# Nanobody design review: a cyanobacterial DUF4242 protein

The surface this nanobody covers runs along a helix, through a short loop and onto a strand of its target, a DUF4242 domain-containing protein from Cyanobacteriota. It mixes charged side chains with hydrophobic ones. All structures and outcomes here are computed predictions, and none has been measured in the laboratory.

Target sequence: MVHVVIEATYNPPLNDETMEALEKKITPCLKARNLIWIRSLISRDGRRSVCEYKAADTETVREVYRQIGINVKSAWVAEIVSPD

Starting nanobody: DVQLVESGGGLVQAGGSLRVSCAASGRTEIVNVMGWFRQAPGKEREFVAAISLKGGSTYYADSVKGRFTISRDSAKNTVYLQMNSLKPEDTAVYYCAARIGFLPSRLRRPDDYDYWGQGTQVTVSS

Folding the sequences together gives this model.
């Protein structure tokens, strides 16, 4: 499995309610496709996200986002570089 | 997939203590939150406690706060609920549950949990 970073956009912007609805939609798809949710970064205006997964490839993550209707800006395989 | 097995239930006198355990197996890496719910006869399943597996944050229902402690042993994929100062109203079947998502606002509703154990009976006698 590889580390995938996927950038998405939201119009209208995400708020607490739509974020909850989105989590409810995506979790069955993550289960079905063997994706491990690592973290999500959401812009303060709710218009953009950067999410990280362990997945087979970028296309698997793109297919999940397509299935639930999230507009994908980019998806790519990453290597982690961190202080620890 | 993910399997959850509870243990440690039993009969205890009011004021006593009991620890229940939940062992997770299978694809446990997909799970981000584990929690405890309870169901008394004739009532709906209610939230007791939850723990974020990666961050370690803990959450409690007001009715158990200060008396119950949720903890985990990551080496064994096991979550514990230590129940102190037990009252007759704590009598219920205690269910372990796990969820793939991690939003704190979705930790308290049974419908938001993806996996469930079969439950363990806790009975508090007066």
């Amino acid at each position: 499995m590889v580390h995938v970073v996927i950038e998405a956009t939201y119009n209208p912007p995400l708020n607490d309610e739509t974020m909850e609805a989105l989590e409810k939609k995506i979790t069955p798809c993550l289960k079905a496709r063997n994706l491990i949710w690592i973290r999500s970064l959401i812009s303060r205006d709710g218009r953009r996200s950067v999410c990280e997964y362990k997945a087979a490839d970028t296309e698997t993550v793109r297919e999940v986002y397509r299935q639930i209707g999230i507009n994908v800006k980019s998806a790519w395989v990453a290597e982690i570089v961190s202080p620890d | 997939d993910v399997q959850l097995v509870e243990s440690g239930g039993g009969l205890v006198q009011a004021g006593g203590s009991l620890r229940v355990s939940c062992a997770a197996s299978g694809r446990t890496e997909i799970v981000n939150v584990m929690g405890w719910f309870r169901q008394a006869p004739g009532k709906e399943r209610e939230f007791v406690a939850a723990i974020s597996l990666k961050g370690g944050s803990t959450y409690y229902a007001d009715s158990v706060k200060g008396r119950f402690t949720i903890s985990r042993d990551s080496a064994k994929n096991t979550v514990y609920l230590q129940m102190n100062s037990l009252k007759p109203e704590d009598t219920a079947v205690y269910y372990c549950a796990a969820r793939i998502g991690f939003l704190p606002s979705r930790l308290r509703r049974p419908d938001d949990y993806d996996y469930w154990g079969q439950g363990t009976q806790v009975t508090v006698s007066s």

Residues are numbered sequentially along each chain, not by an antibody scheme. Every mutation is in the binder and is made on the best design so far.

## Round 1: Ser105→Arg

According to the prediction, Ser105→Arg binds the target far worse than the starting design. Ser105, in CDR3, hydrogen-bonds to target Glu20 on the helix, whereas the variant finds no reliable binding position. Arginine complements glutamate in charge, but is probably too long for this spot.

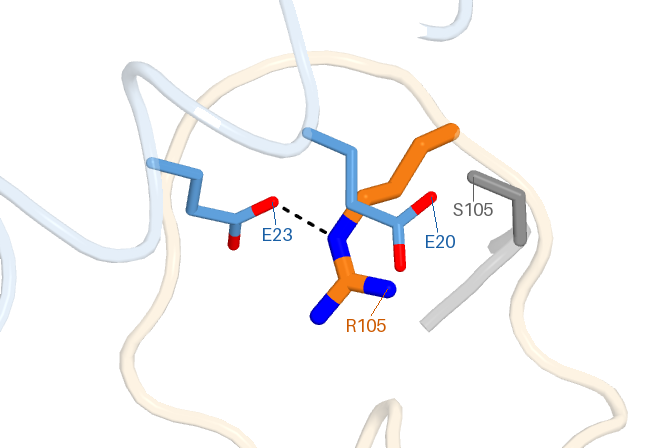
Ser105→Arg near target Glu20 and Glu23, with the old side chain gray, the new one orange and target residues blue. In every panel, a dashed line is a polar contact in that particular model; some don't hold up in repeat predictions, and the text doesn't count them.

## Round 2: Arg27→Leu

For Arg27→Leu, the modelled interface binds worse. Arg27, in CDR1, hydrogen-bonds to target Asn34 and the backbone of target Lys31, while leucine only rests against Asn34. Binder Lys54 gains packing on target Trp37, but binder Ser105 loses its bond to target Glu20. A greasy side chain may suit this polar edge poorly.

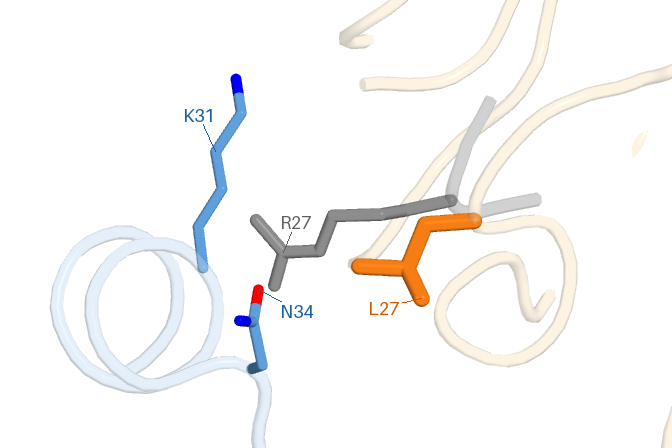
Arg27→Leu beside target Lys31 and Asn34.

## Round 3: Ile30→Val

Introducing Ile30→Val is predicted to impair binding. This CDR1 isoleucine grazes target Leu30, Lys31 and Leu35, and the shorter valine makes no lasting contact. Binder Leu103 and Tyr115 also lose packing on target Glu20 and Lys31 respectively, although binder Lys54 gains some on target Trp37. The extra carbon may help seat the nanobody.

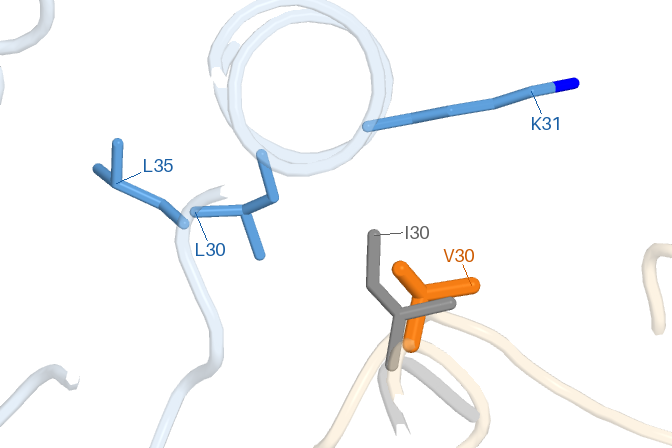
Ile30→Val near target Leu30, Lys31 and Leu35.

## Round 4: Arg106→Tyr

If tested, Arg106→Tyr is expected to come out behind the starting design. Arg106, in CDR3, lies against target Glu20 and Lys24 and forms a salt bridge with target Glu23. With tyrosine, the complex cannot be placed with confidence, plausibly because this acidic patch favors a flexible, positive side chain.

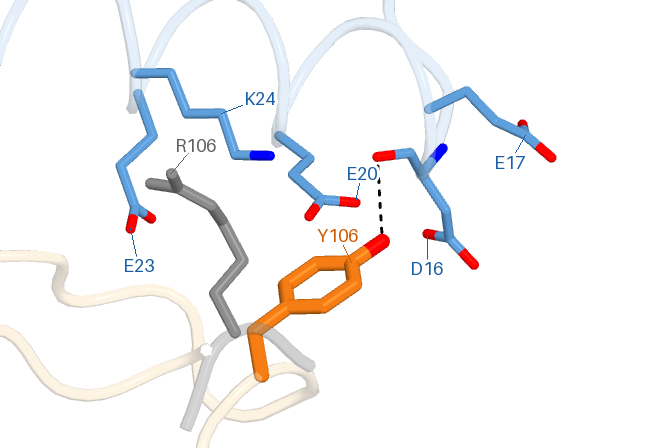
Arg106→Tyr with target Asp16, Glu17, Glu20, Glu23 and Lys24.

## Round 5: Phe102→Leu

The prediction has Phe102→Leu binding far worse than the starting design. Phe102, in CDR3, packs against target Trp37 while its backbone hydrogen-bonds to target Glu23. The variant has no dependable pose, so the contacts cannot show why leucine fares badly in this background.

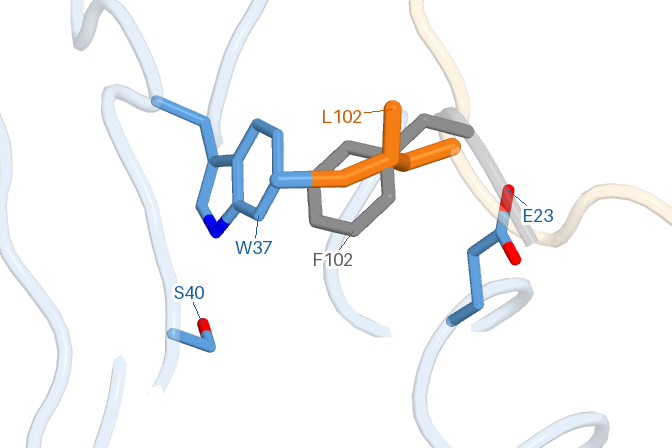
Phe102→Leu near target Glu23, Trp37 and Ser40.

## Round 6: Arg27→Leu + Phe102→Leu

With Arg27→Leu + Phe102→Leu, the computed interface binds far worse. The pair removes the arginine's hydrogen bonds to the target and the ring that meets target Trp37, and no convincing complex emerges. Each mutation is unfavorable alone in this design, and neither rescues the other.

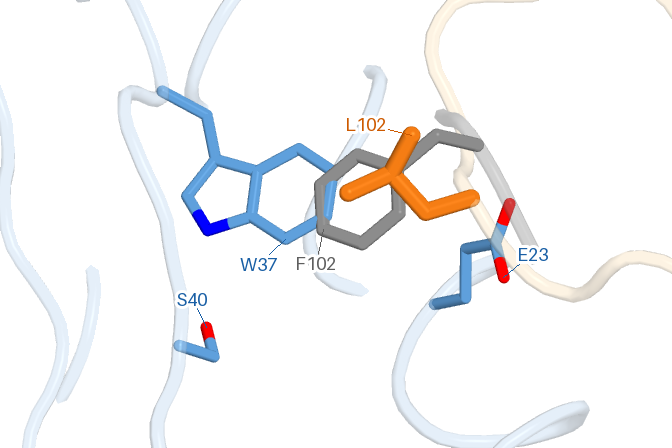
Phe102→Leu from the double mutant, near target Glu23, Trp37 and Ser40.

## Round 7: Asp114→Glu

In this binder, Asp114→Glu is predicted to improve binding. The CDR3 aspartate just brushes target Lys31, and glutamate instead brushes target Thr27. Longer reach toward the helix may help, though such light contacts hardly explain the gain. Glu114 is carried forward.

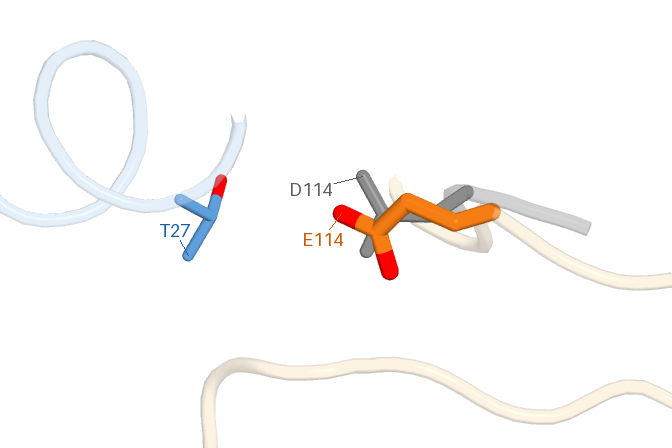
Asp114→Glu beside target Thr27.

## Round 8: Glu29→Tyr + Phe102→Leu

Glu29→Tyr + Phe102→Leu is expected to finish far behind the best design so far. Glu29, in CDR1, lies against target Ile36 on the strand, and Phe102 against target Trp37. The variant's placement is uncertain, and this round alone cannot divide the loss between the mutations.

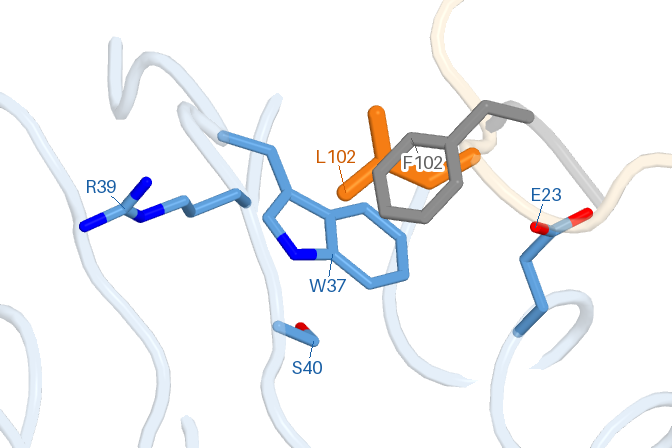
Phe102→Leu with the variant laid onto the earlier design's pose, near target Glu23, Trp37, Arg39 and Ser40.

## Round 9: Phe102→Leu

By the prediction, Phe102→Leu binds about as well as the best design so far. With Glu114 present, leucine keeps the backbone bond to target Glu23 and the packing on Trp37, and also reaches target Arg39. Binder Ile100 gains packing on target Leu30. The mutation is not kept, but its neutrality implicates Tyr29 in round 8, alone or in combination.

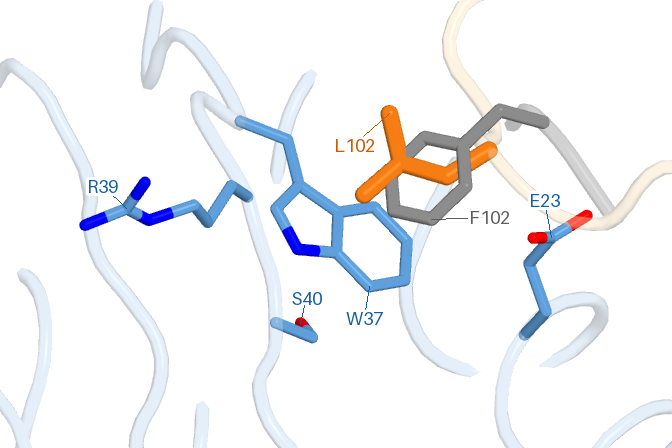
Phe102→Leu among target Glu23, Trp37, Arg39 and Ser40.

## Round 10: Ser105→Tyr + Arg106→Lys

For Ser105→Tyr + Arg106→Lys, the interface is predicted to bind far worse. Tyrosine gives up the hydrogen bond to target Glu20 and only skims target Asp16. Lysine keeps the salt bridge to target Glu23 and the packing on Glu20, but loses Lys24. Smaller contact changes elsewhere run both ways. Bulk at 105 is a plausible cause, as in round 1, but neither mutation is isolated.

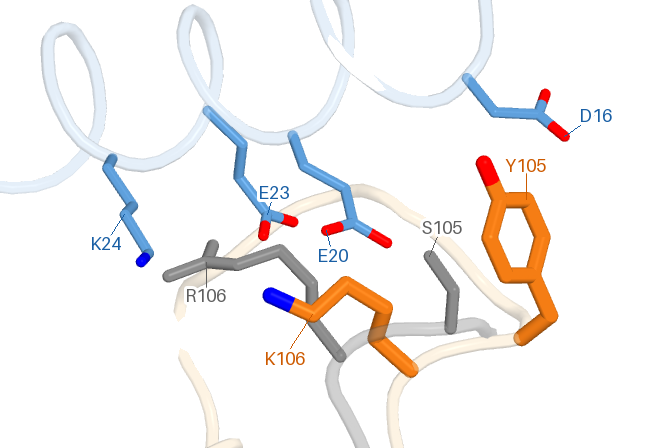
Ser105→Tyr + Arg106→Lys with target Asp16, Glu20, Glu23 and Lys24.

## Round 11: Arg27→Gly + Asp112→Ala

Together, Arg27→Gly + Asp112→Ala improve predicted binding. Glycine abandons the arginine's hydrogen bond and packing with target Asn34, and CDR3 position 112 has no persistent target contact before or after. Binder Glu29 gains a salt bridge to the target's Lys54, and binder Ile100 gains packing on target Leu30. The loops may settle differently, but neither mutation can be credited alone. Both are carried forward, so Arg27's contacts appear dispensable here.

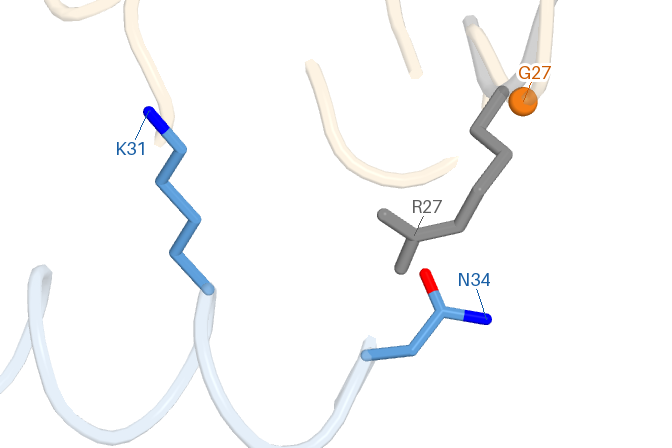
Arg27→Gly near target Lys31 and Asn34.

## Round 12: Glu29→Trp

In a test, Glu29→Trp is expected to fall far behind the best design so far. Tryptophan still packs on target Ile36 but cannot form the salt bridge to target Lys54. The binder's own Lys54 also loses a hydrogen bond to the backbone of target Ile38, suggesting that the large ring disturbs the fit along the strand.

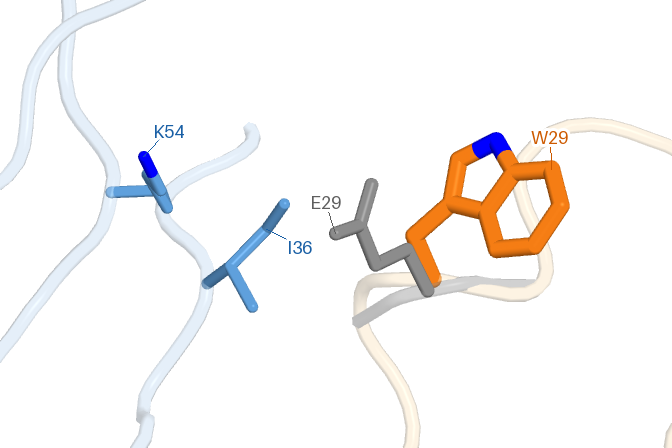
Glu29→Trp beside target Ile36 and Lys54.

## Round 13: Glu29→Asp

According to the model, Glu29→Asp binds much like the best design so far. Aspartate keeps the contact with target Ile36 and loses the salt bridge to target Lys54. That bridge therefore seems to matter little, and bulk better explains the tryptophan result. Glu29 stays.

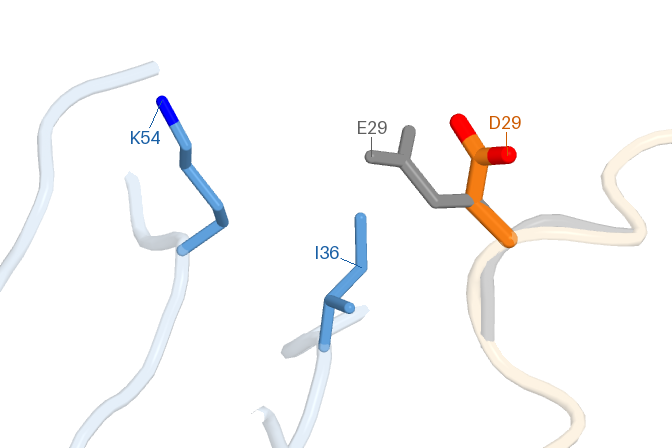
Glu29→Asp beside target Ile36 and Lys54.

## Round 14: Phe102→Leu

For Phe102→Leu, the modelled interface binds better. Both side chains pack on target Trp37 and Arg39, and the backbone bond to target Glu23 persists, while binder Glu29 loses its salt bridge. These contacts do not explain the gain. Across rounds 5, 9 and 14, the same mutation goes from very harmful to neutral to helpful as the rest of the binder changes. Leu102 is carried forward.

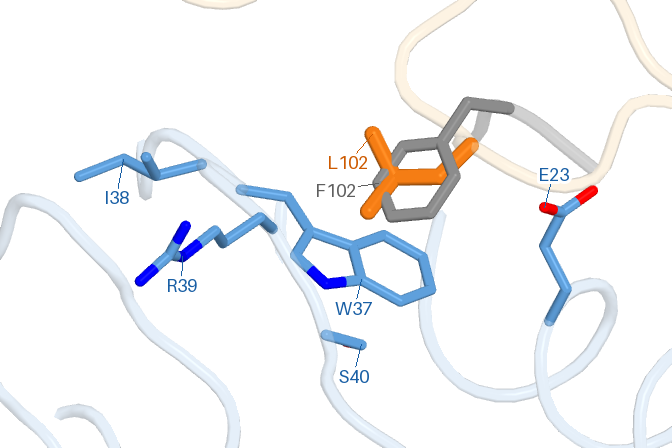
Phe102→Leu among target Glu23, Trp37, Ile38, Arg39 and Ser40.

## Round 15: Lys54→Val

Introduced into the binder's CDR2, Lys54→Val is predicted to weaken binding. Lysine lightly touches target Trp37 and Ile38, whereas valine makes no stable contact. A short, branched side chain probably cannot reach the strand, where lysine bonds to the backbone in earlier designs.

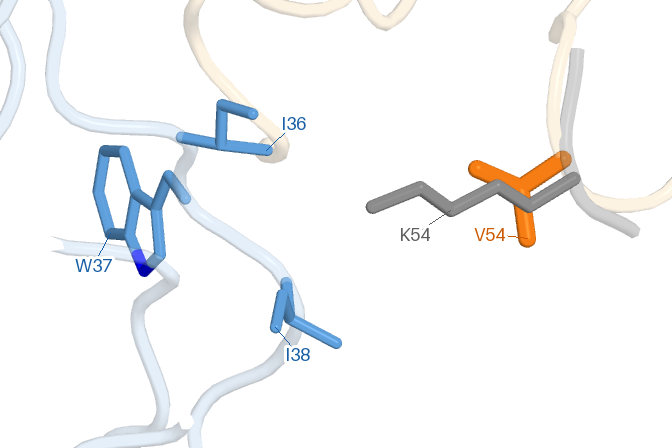
Binder Lys54→Val near target Ile36, Trp37 and Ile38.

## Round 16: Ile100→Trp + Glu114→Asp

Ile100→Trp + Glu114→Asp should, by the prediction, trail the best design so far by a wide margin. Ile100, in CDR3, nestles against target Thr27, Leu30 and Lys31, and Glu114 now hydrogen-bonds to Thr27 and packs on Lys31. No reliable pose survives. Tryptophan may crowd the helix, and aspartate undoes round 7, but their effects cannot be separated.

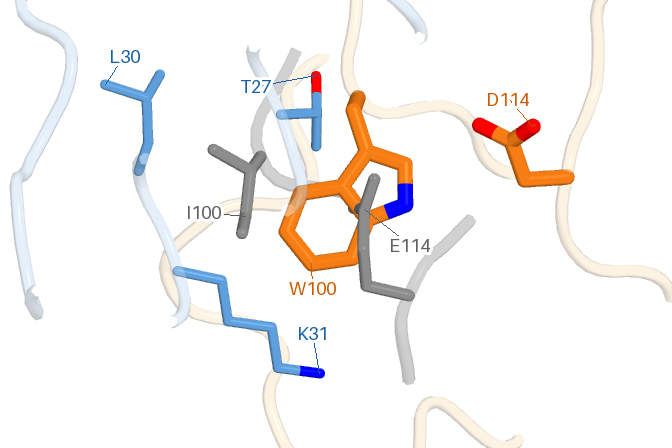
Ile100→Trp + Glu114→Asp with target Thr27, Leu30 and Lys31.

## Round 17: Asn32→Asp + Tyr115→Phe

The prediction has Asn32→Asp + Tyr115→Phe binding far worse than the best design so far. Asn32, in CDR1, hydrogen-bonds to the backbone of target Trp37, and Tyr115, in CDR3, lies against target Lys31. The variant cannot be confidently positioned. Aspartate lacks asparagine's hydrogen-bond donor and phenylalanine lacks the hydroxyl, and either loss could matter.

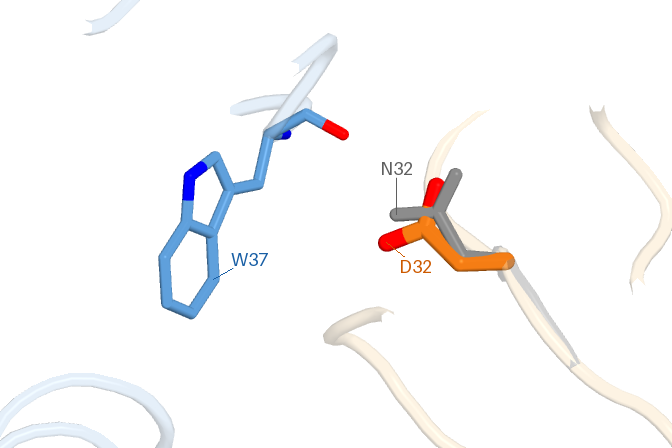
Asn32→Asp with the variant laid onto the earlier design's pose, beside target Trp37.

## Round 18: Glu29→Trp + Gly101→Gln

With Glu29→Trp + Gly101→Gln, the computed interface binds far worse. Glu29 rests on target Ile36, and Gly101, in CDR3, lies close to target Glu23, Thr27 and Trp37. The variant has no trustworthy pose. Glutamine may not fit there, but Trp29 is already very damaging alone in round 12 and could account for the result.

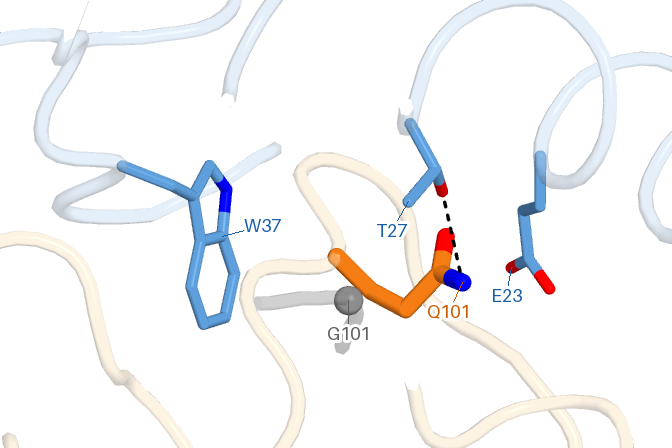
Gly101→Gln near target Glu23, Thr27 and Trp37.

## The resulting design and what the target wants

The best design overall comes from round 14 and carries Arg27→Gly + Phe102→Leu + Asp112→Ala + Asp114→Glu. It is predicted to bind far better than the start, with a confidently modelled interface.

Final nanobody: DVQLVESGGGLVQAGGSLRVSCAASGGTEIVNVMGWFRQAPGKEREFVAAISLKGGSTYYADSVKGRFTISRDSAKNTVYLQMNSLKPEDTAVYYCAARIGLLPSRLRRPDAYEYWGQGTQVTVSS

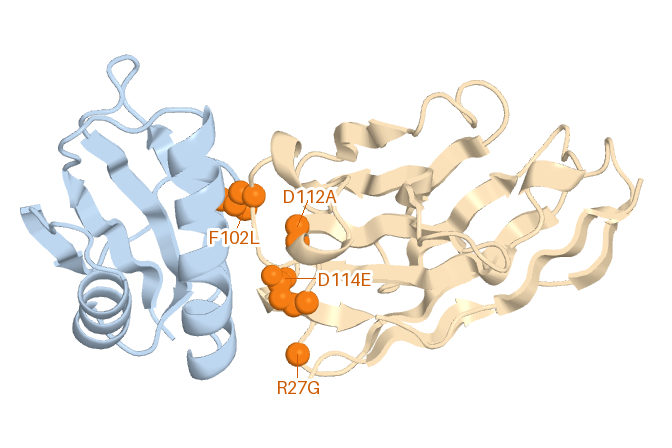
The final complex, with the target pale blue, the binder pale orange and the side chains that differ from the start as orange spheres.

Along the target's helix, the predictions favor a CDR3 that combines positive charge with compact hydrophobic packing. Binder Arg99 and Arg106 pair with target Glu23, which also bonds to the binder's backbone at 102 and 103, and the small Ser105 bonds to target Glu20. Binder Leu103 covers target Met19, Glu20 and Glu23, and binder Ile100 covers target Thr27, Leu30 and Lys31. Glutamate is preferred to aspartate at binder 114, beside Tyr115. Arg99 and Leu103 are never varied, so their case rests on contacts alone.

At the loop and strand, the predictions favor binder Ile30 against target Asn34 and Leu35, a modest acidic side chain at binder 29 against target Ile36, and lysine over valine at binder 54. Binder Asn32 holds the backbone of target Trp37, and a hydrophobic residue at binder 102 meets its side chain, with leucine preferred only once the other retained mutations are present.

The predictions argue against large rings at binder 29, bulk at 105, tyrosine at 106, leucine at 27 and shortening Ile30. Changes at 32, 100, 101 and 115 appear only in unfavorable pairs, so they warrant caution but are not individually ruled out.